# Nanobody replacements against the toxin RelE

The target is RelE, the toxin of an addiction module from Pseudomonadota. Its modelled site is mostly helical, with some strand residues, and mixes hydrophobic and polar side chains.

Target sequence: MLCVLDCWSGCVQLKIEWSETALQNLDEIIGYIFEANPTAALSMIDLVKDAAQNLAAMPYLGRIGRCSGTRELIVHPNYIIVYKVNIYSIVIVNVLHTRQLYPTI

Starting nanobody (VHH): QVQLVETGGGLVQPGGSLRLSCTASGFTFSRYGMNWVRQAPGKGLEWLSGISGISGLSSYADSVKGRFTISRDNAKNTLYLQMNSLQPDDTAVYFCARSKGSGFSSNPDEYAYWGQGTQVTVSS

In silico complex, binder last:
């Protein structure tokens, strides 16, 4: 994992921002899992959060996304993060099941 | 039967800090997103922050980012707002509000239940 150095201080990582849509979809997915298996739901939350944090240091880890200007990170065989890379931030624009049709907006 | 009760408001000097609490009852707290909203004298409602019920992820309005921190303790059915670096423009009645579902919304028209509010006054 490579950090970006600036000329005044040490490692600078991009901020992770979550869109309202991404949080709503994550909550829907996790709520569905939680009904059947609370332990699996909590593990999925941690897995998604950890994957998103890795993008702060490795913004191009995901593949080029189906929507223009986005990238996709596979975080679980069944789930992906859709995100954009900005100059100072990573914006998580969606969290989806891998078999969902998108873009469906 | 659903109740939300805000506490922790009061008078504080500019630059000071307060922590607001919102105690919930009458529903399964962990299933619902929660929001903080304020209303300054003579003004409309301003969404400040929201936090998801299950994931615990949160978001902030630009006006409070970096100064306010939302959190929740699902075991105590309590929502918190830590407010730092308070300025006179932060003077308002602060409300907690429950979303319709597990996520939060920056649109107050989408909230199902509201607390009575707690007054925060920032003046020297």

Numbering is sequential along each chain and follows no antibody scheme. All structures and binding effects here are computed, not measured. Each mutant is built on the reference, the best design so far, and compared with it.

## Ser55Thr + Ser58Thr

Both serines lie in the binder's CDR2, and their contacts are unknown because the starting design cannot be placed reliably on RelE. In the prediction, Ser55Thr + Ser58Thr seems to leave affinity intact. Placement stays uncertain, and the start remains the reference.

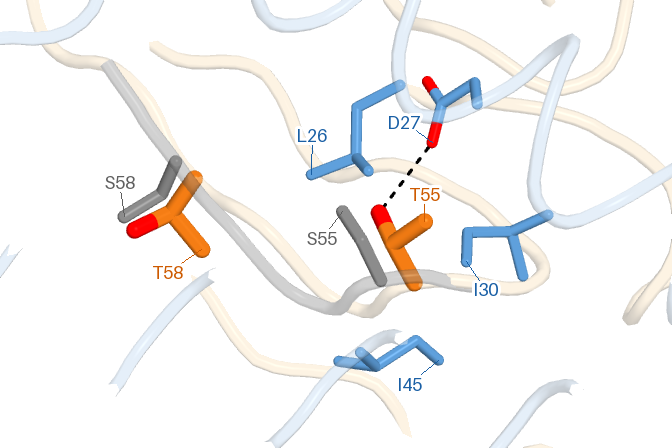
Ser55Thr + Ser58Thr, with old side chains in gray, new ones in orange and target Leu26, Asp27, Ile30 and Ile45 in blue. Dashes in these pictures mark polar contacts in a single prediction; the description keeps to bonds found in a majority of the models.

## Arg31Tyr

Arg31, in CDR1, likewise has no assignable partner. From what the model says, Arg31Tyr likely has no effect on binding. Trading a positive charge for an aromatic ring leaves the pose unresolved.

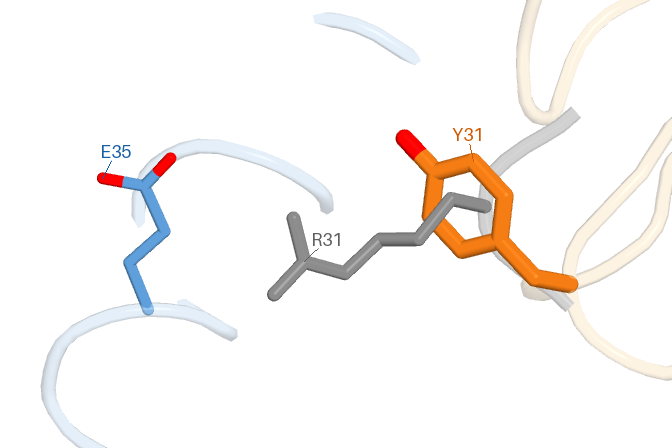
Arg31Tyr, shown with target Glu35.

## Phe104Tyr

This replacement adds a hydroxyl to CDR3's Phe104, whose contacts are also undefined. The binder with Phe104Tyr is predicted to outbind the reference and takes its place. A credible pose now emerges, with Tyr104 against target Leu23. The ring plausibly covers the leucine while the hydroxyl suits a partly exposed edge, although no hydrogen bond to the target explains the gain.

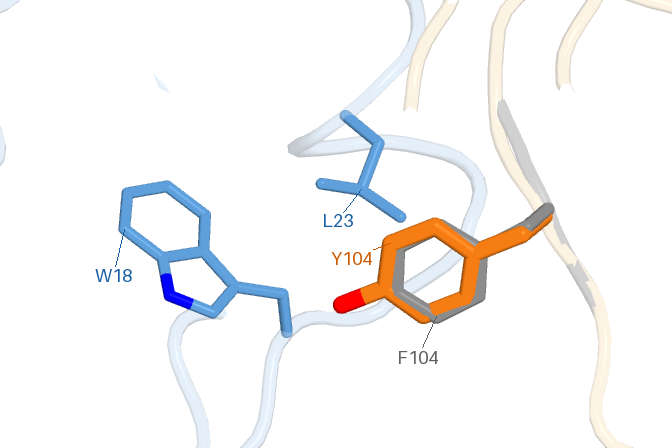
Phe104Tyr with target Trp18 and Leu23, the earlier binder overlaid on the mutant's pose.

## Ile54Leu

In CDR2, Ile54 rests on target Ile30 and makes a backbone hydrogen bond to Asp27. For the binder carrying Ile54Leu, the modelled association is on par with the reference. Leucine only grazes target Asp27, Gly31 and Ile45. Binder Ser55 gains a backbone hydrogen bond to target Lys49, while binder Ser105 loses its bond to Glu20, so the changes may cancel. Ile54 stays.

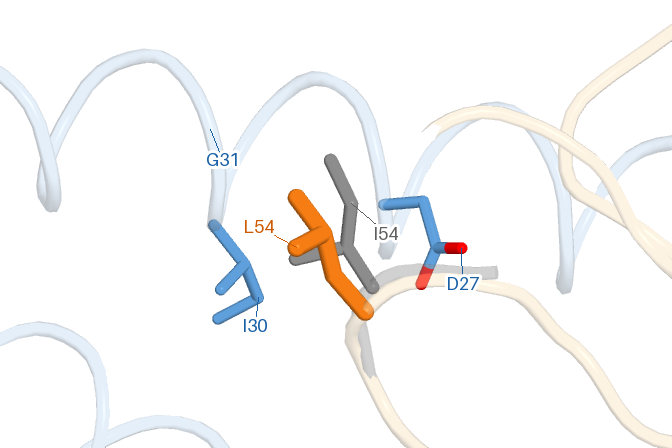
Ile54Leu, shown with target Asp27, Ile30 and Gly31.

## Ser102Asn

Ser102, in CDR3, sits against target Asp27. Incorporating Ser102Asn is expected to reduce affinity. The mutant has no dependable pose, perhaps because the larger amide does not fit so near the helix.

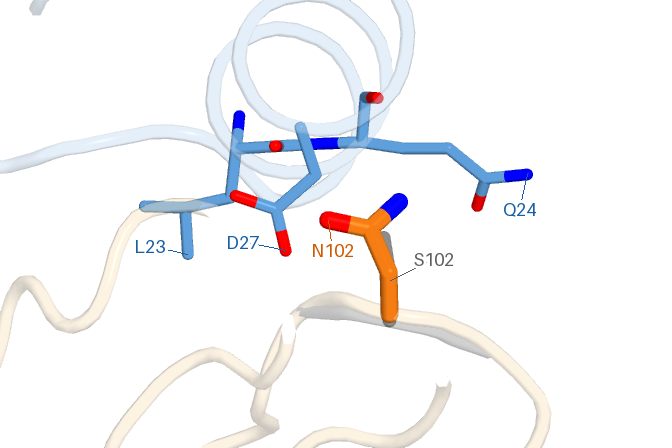
Ser102Asn overlaid on the reference pose, with target Leu23, Gln24 and Asp27.

## Ser102Ala

Here the same serine beside target Asp27 loses its hydroxyl. Predicted affinity after Ser102Ala stands level with that of the reference. Alanine contacts target Gln24 and Asp27 and makes a backbone hydrogen bond to Gln24, suggesting that small size matters more than the hydroxyl. The reference keeps serine.

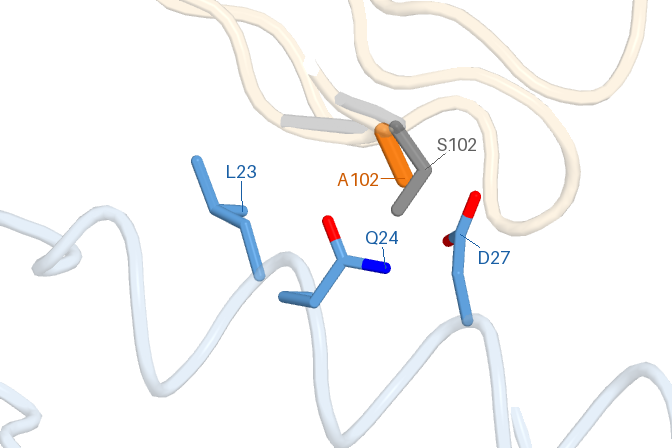
Ser102Ala, shown with target Leu23, Gln24 and Asp27.

## Ser102Phe + Glu110Leu

In CDR3, Ser102 touches target Asp27, and Glu110 lies near the similarly charged target Glu20. Ser102Phe + Glu110Leu seems to diminish computed affinity, and the pose becomes uncertain. Crowding by phenylalanine could outweigh any relief of charge repulsion, but the two effects cannot be separated.

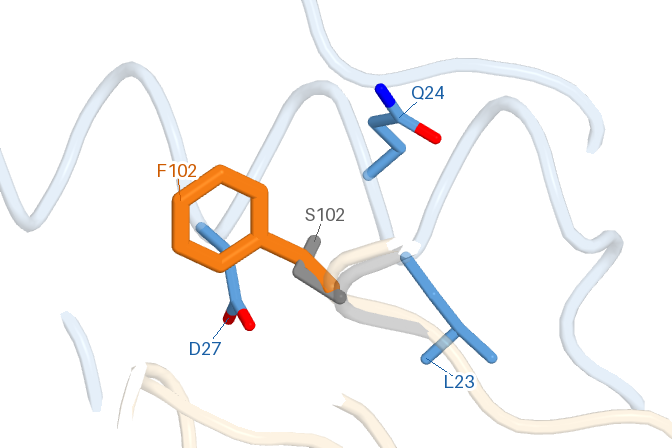
Ser102Phe overlaid on the reference pose, with target Leu23, Gln24 and Asp27.

## Ser55Thr

In the current reference, Ser55 nestles against target Leu26 and Ile45 and hydrogen-bonds to Asp27 through both backbone and side chain. From what the model says, Ser55Thr likely diminishes binding. No clear pose remains. Threonine keeps the hydroxyl, so its extra methyl is the probable obstacle. The earlier double mutant may have hidden this cost because it had no settled interface to disturb.

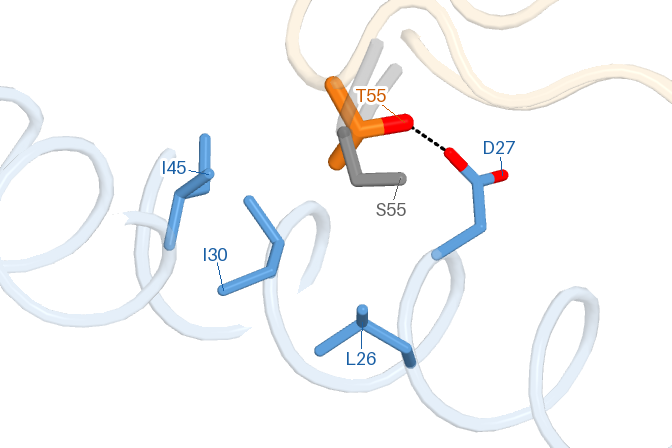
Ser55Thr, shown with target Leu26, Asp27, Ile30 and Ile45.

## Ser102Leu

A larger, hydrophobic side chain replaces the CDR3 serine that meets target Asp27. The binder with Ser102Leu is predicted to underperform the reference and cannot be placed with confidence. Since polar asparagine and nonpolar leucine both do poorly where alanine is tolerated, size is the likelier problem.

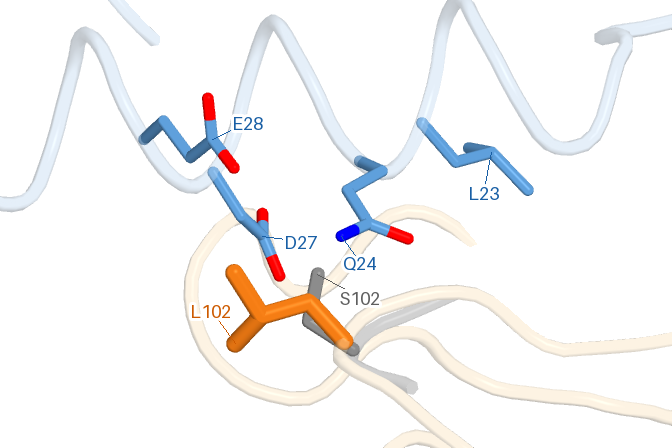
Ser102Leu overlaid on the reference pose, with target Leu23, Gln24, Asp27 and Glu28.

## Ser55Gly

This replacement removes the side chain that touches target Leu26 and Ile45 and bonds to Asp27. For the binder carrying Ser55Gly, the modelled association is strongly disfavored relative to the reference. Its pose is unresolved. Glycine probably sacrifices both packing and the hydroxyl bond, and it may also loosen CDR2.

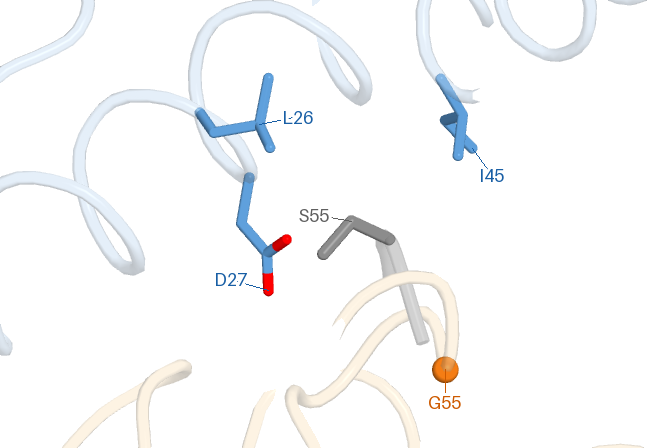
Ser55Gly overlaid on the reference pose, with target Leu26, Asp27 and Ile45.

## Tyr104Arg

The ring of binder Tyr104 leans on target Leu23. Incorporating Tyr104Arg is expected to reduce affinity. The model finds no convincing placement, and a flexible, charged chain is presumably a poorer cover for leucine than a flat ring.

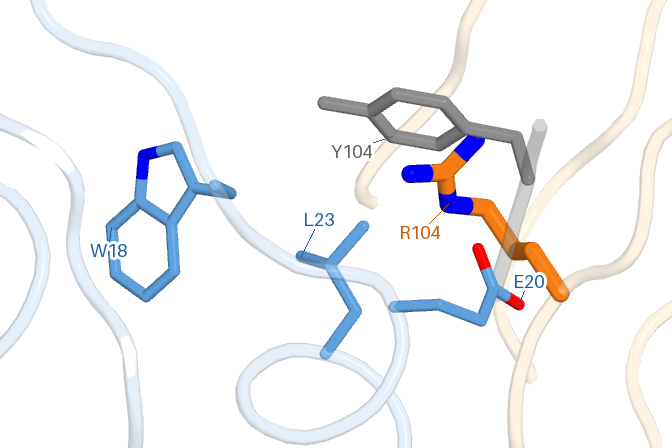
Tyr104Arg, shown with target Trp18, Glu20 and Leu23.

## Ser55Leu

Binder Ser55 has two hydrophobic target neighbors, Leu26 and Ile45, besides its polar partner Asp27. Predicted affinity after Ser55Leu stands below that of the reference, with no reliable pose. Leucine matches those neighbors chemically, but it cannot make the side-chain hydrogen bond and may be too large.

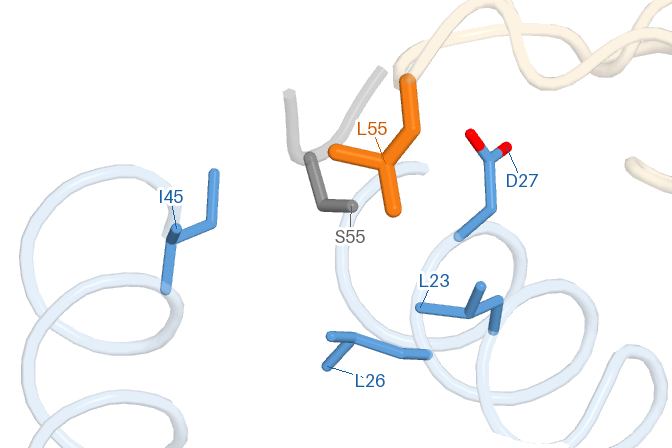
Ser55Leu, shown with target Leu23, Leu26, Asp27 and Ile45.

## Ile54Val

This replacement shortens Ile54, which contacts target Ile30 and has a backbone bond to Asp27. Ile54Val seems to leave computed affinity intact. Valine preserves both interactions and also packs against Asp27, so the missing carbon appears dispensable. The reference is unchanged.

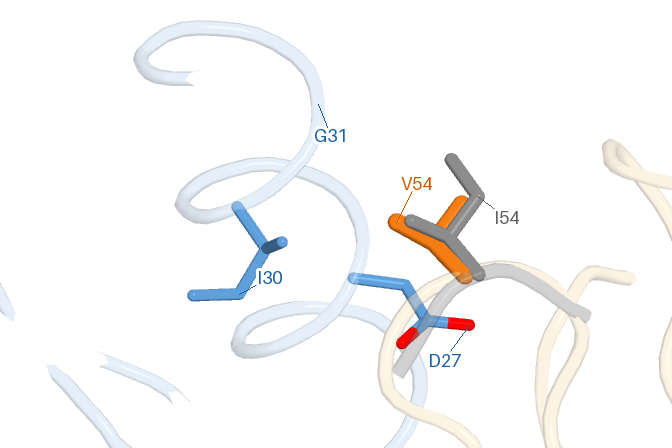
Ile54Val, shown with target Asp27, Ile30 and Gly31.

## Leu57Phe

Leu57, in CDR2, lies among target Trp18, Leu23, Leu26 and Lys49. From what the model says, Leu57Phe likely has no effect on binding. The ring keeps those partners and reaches target Val48. Elsewhere, binder Lys65 is no longer near the like charge of target Lys15, but binder Ser105 loses its bond to Glu20. Gains and losses may balance, and the mutant is not carried forward.

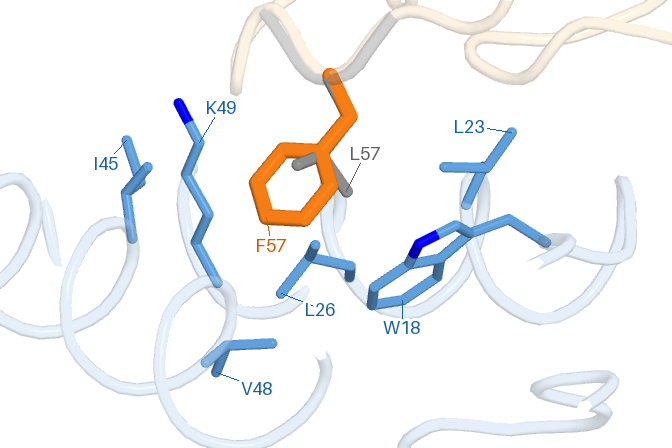
Leu57Phe, shown with target Trp18, Leu23, Leu26, Ile45, Val48 and Lys49.

## Gly53Pro + Gly101Leu

CDR2's Gly53 makes a backbone hydrogen bond to target Asp27, while CDR3's Gly101 has no consistent partner. The binder with Gly53Pro + Gly101Leu is predicted to match the reference. Proline, which lacks a backbone NH, rests against Asp27 instead, and Leu101 finds no stable contact.

The pose shifts, bringing binder Arg31 against target Phe34 and into a salt bridge with Glu35, while binder Ser52 bonds to Asp27. In exchange, binder Ile54 and Ser55 lose their backbone bonds to Asp27, and Ser55 leaves target Leu26. This looks like an even trade, and neither replacement is kept.

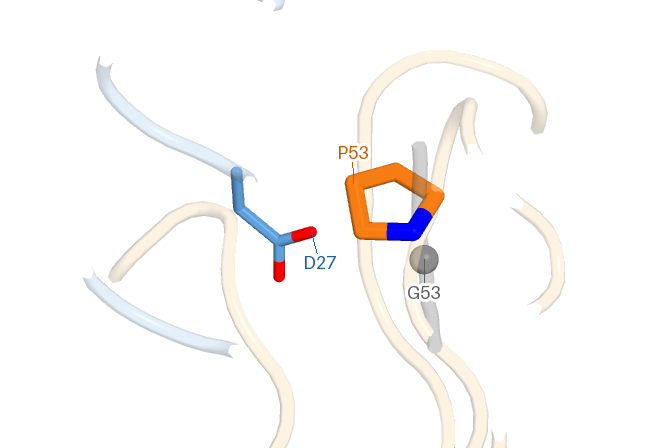
Gly53Pro, shown with target Asp27.

## Tyr104Asp

A short, acidic side chain replaces the ring on target Leu23. For the binder carrying Tyr104Asp, the modelled association is strongly disfavored relative to the reference, and the pose is undefined. Aspartate offers little hydrophobic surface and may be repelled by the site's acidic residues, which could explain a larger penalty than arginine's.

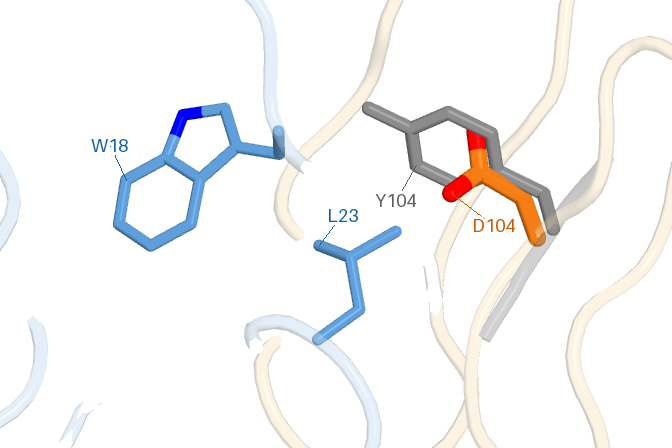
Tyr104Asp overlaid on the reference pose, with target Trp18 and Leu23.

## Ile54Leu + Ser105Gly

Binder Ile54 contacts target Ile30 and bonds to Asp27, while CDR3's Ser105 hydrogen-bonds to target Glu20. Predicted affinity after Ile54Leu + Ser105Gly stands above that of the reference, and both replacements are carried forward. Leu54 keeps the backbone bond and packs against Asp27, Gly105 only brushes Glu20, and binder Ser102 gains backbone and side-chain hydrogen bonds to target Gln24.

Ile54Leu alone is neutral, which points to Ser105Gly, acting either by itself or with the leucine. Glycine may let CDR3 settle more favorably against the helix.

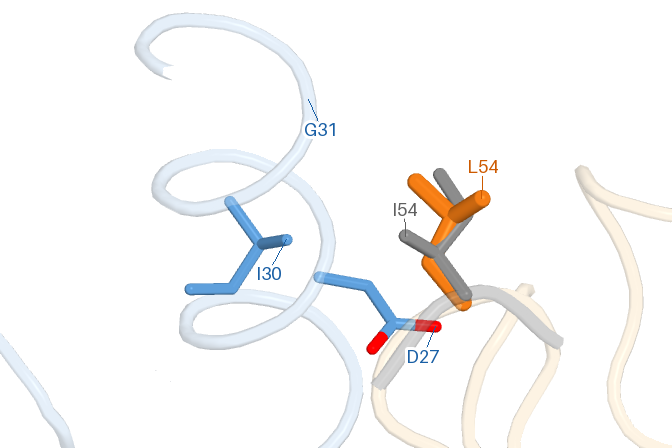
Ile54Leu in the double mutant, shown with target Asp27, Ile30 and Gly31.

## Leu57Ile

In the new reference, Leu57 touches target Trp18, Leu23 and Lys49. Incorporating Leu57Ile is expected to boost affinity greatly, and this mutant becomes the reference. Isoleucine keeps the same partners, and binder Ser52 now meets target Leu23. Branching closer to the backbone may improve the fit or steady CDR2, but the contacts do not explain so large a gain.

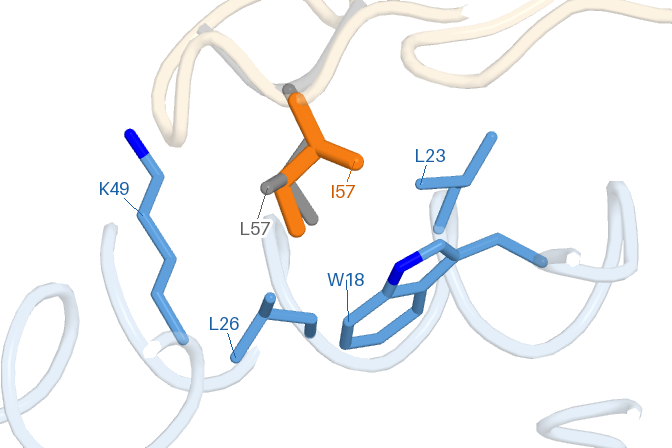
Leu57Ile, shown with target Trp18, Leu23, Leu26 and Lys49.

## Ile54Leu + Leu57Ile + Phe104Tyr + Ser105Gly

The best design overall combines these replacements. It has a confidently modelled interface and is predicted to bind far better than the start.

Final sequence: QVQLVETGGGLVQPGGSLRLSCTASGFTFSRYGMNWVRQAPGKGLEWLSGISGLSGISSYADSVKGRFTISRDNAKNTLYLQMNSLQPDDTAVYFCARSKGSGYGSNPDEYAYWGQGTQVTVSS

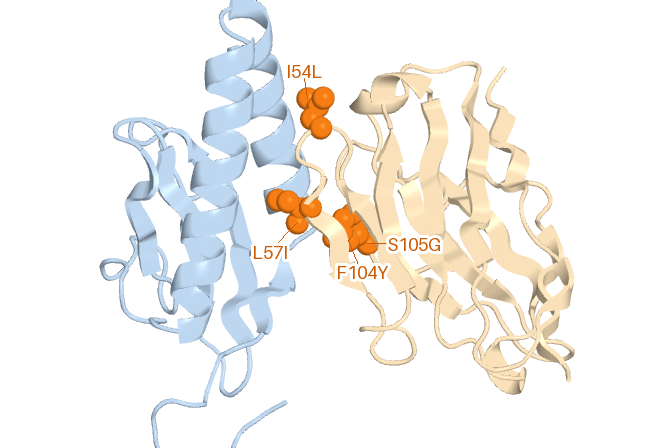
The whole complex, with RelE in pale blue, the nanobody in pale orange and side chains that differ from the start as orange spheres.

## What RelE wants from a binder

The predictions favor a binder that surrounds target Asp27 with hydrogen bonds, here from the backbone of CDR2 positions 53 to 55 and the hydroxyls of Ser55 and Ser102. Binder position 55 prefers serine to threonine, leucine and especially glycine. Position 102, which also bonds to target Gln24, favors a small residue such as serine or alanine.

Beside this polar center, the model favors hydrophobic cover for target Trp18 and Leu23, with isoleucine at binder position 57 touching both and tyrosine at 104 on the leucine. Position 54 accepts isoleucine, leucine or valine, and glycine at 105 is favored alongside Leu54. Binder framework residue Asp62 adds a salt bridge to target Lys15. Binder Lys65 and Glu110 remain near like charges on the target, but no mutant isolates the value of removing them.

The predictions argue against enlarging position 102, placing a charge at 104, or giving up the serine at 55.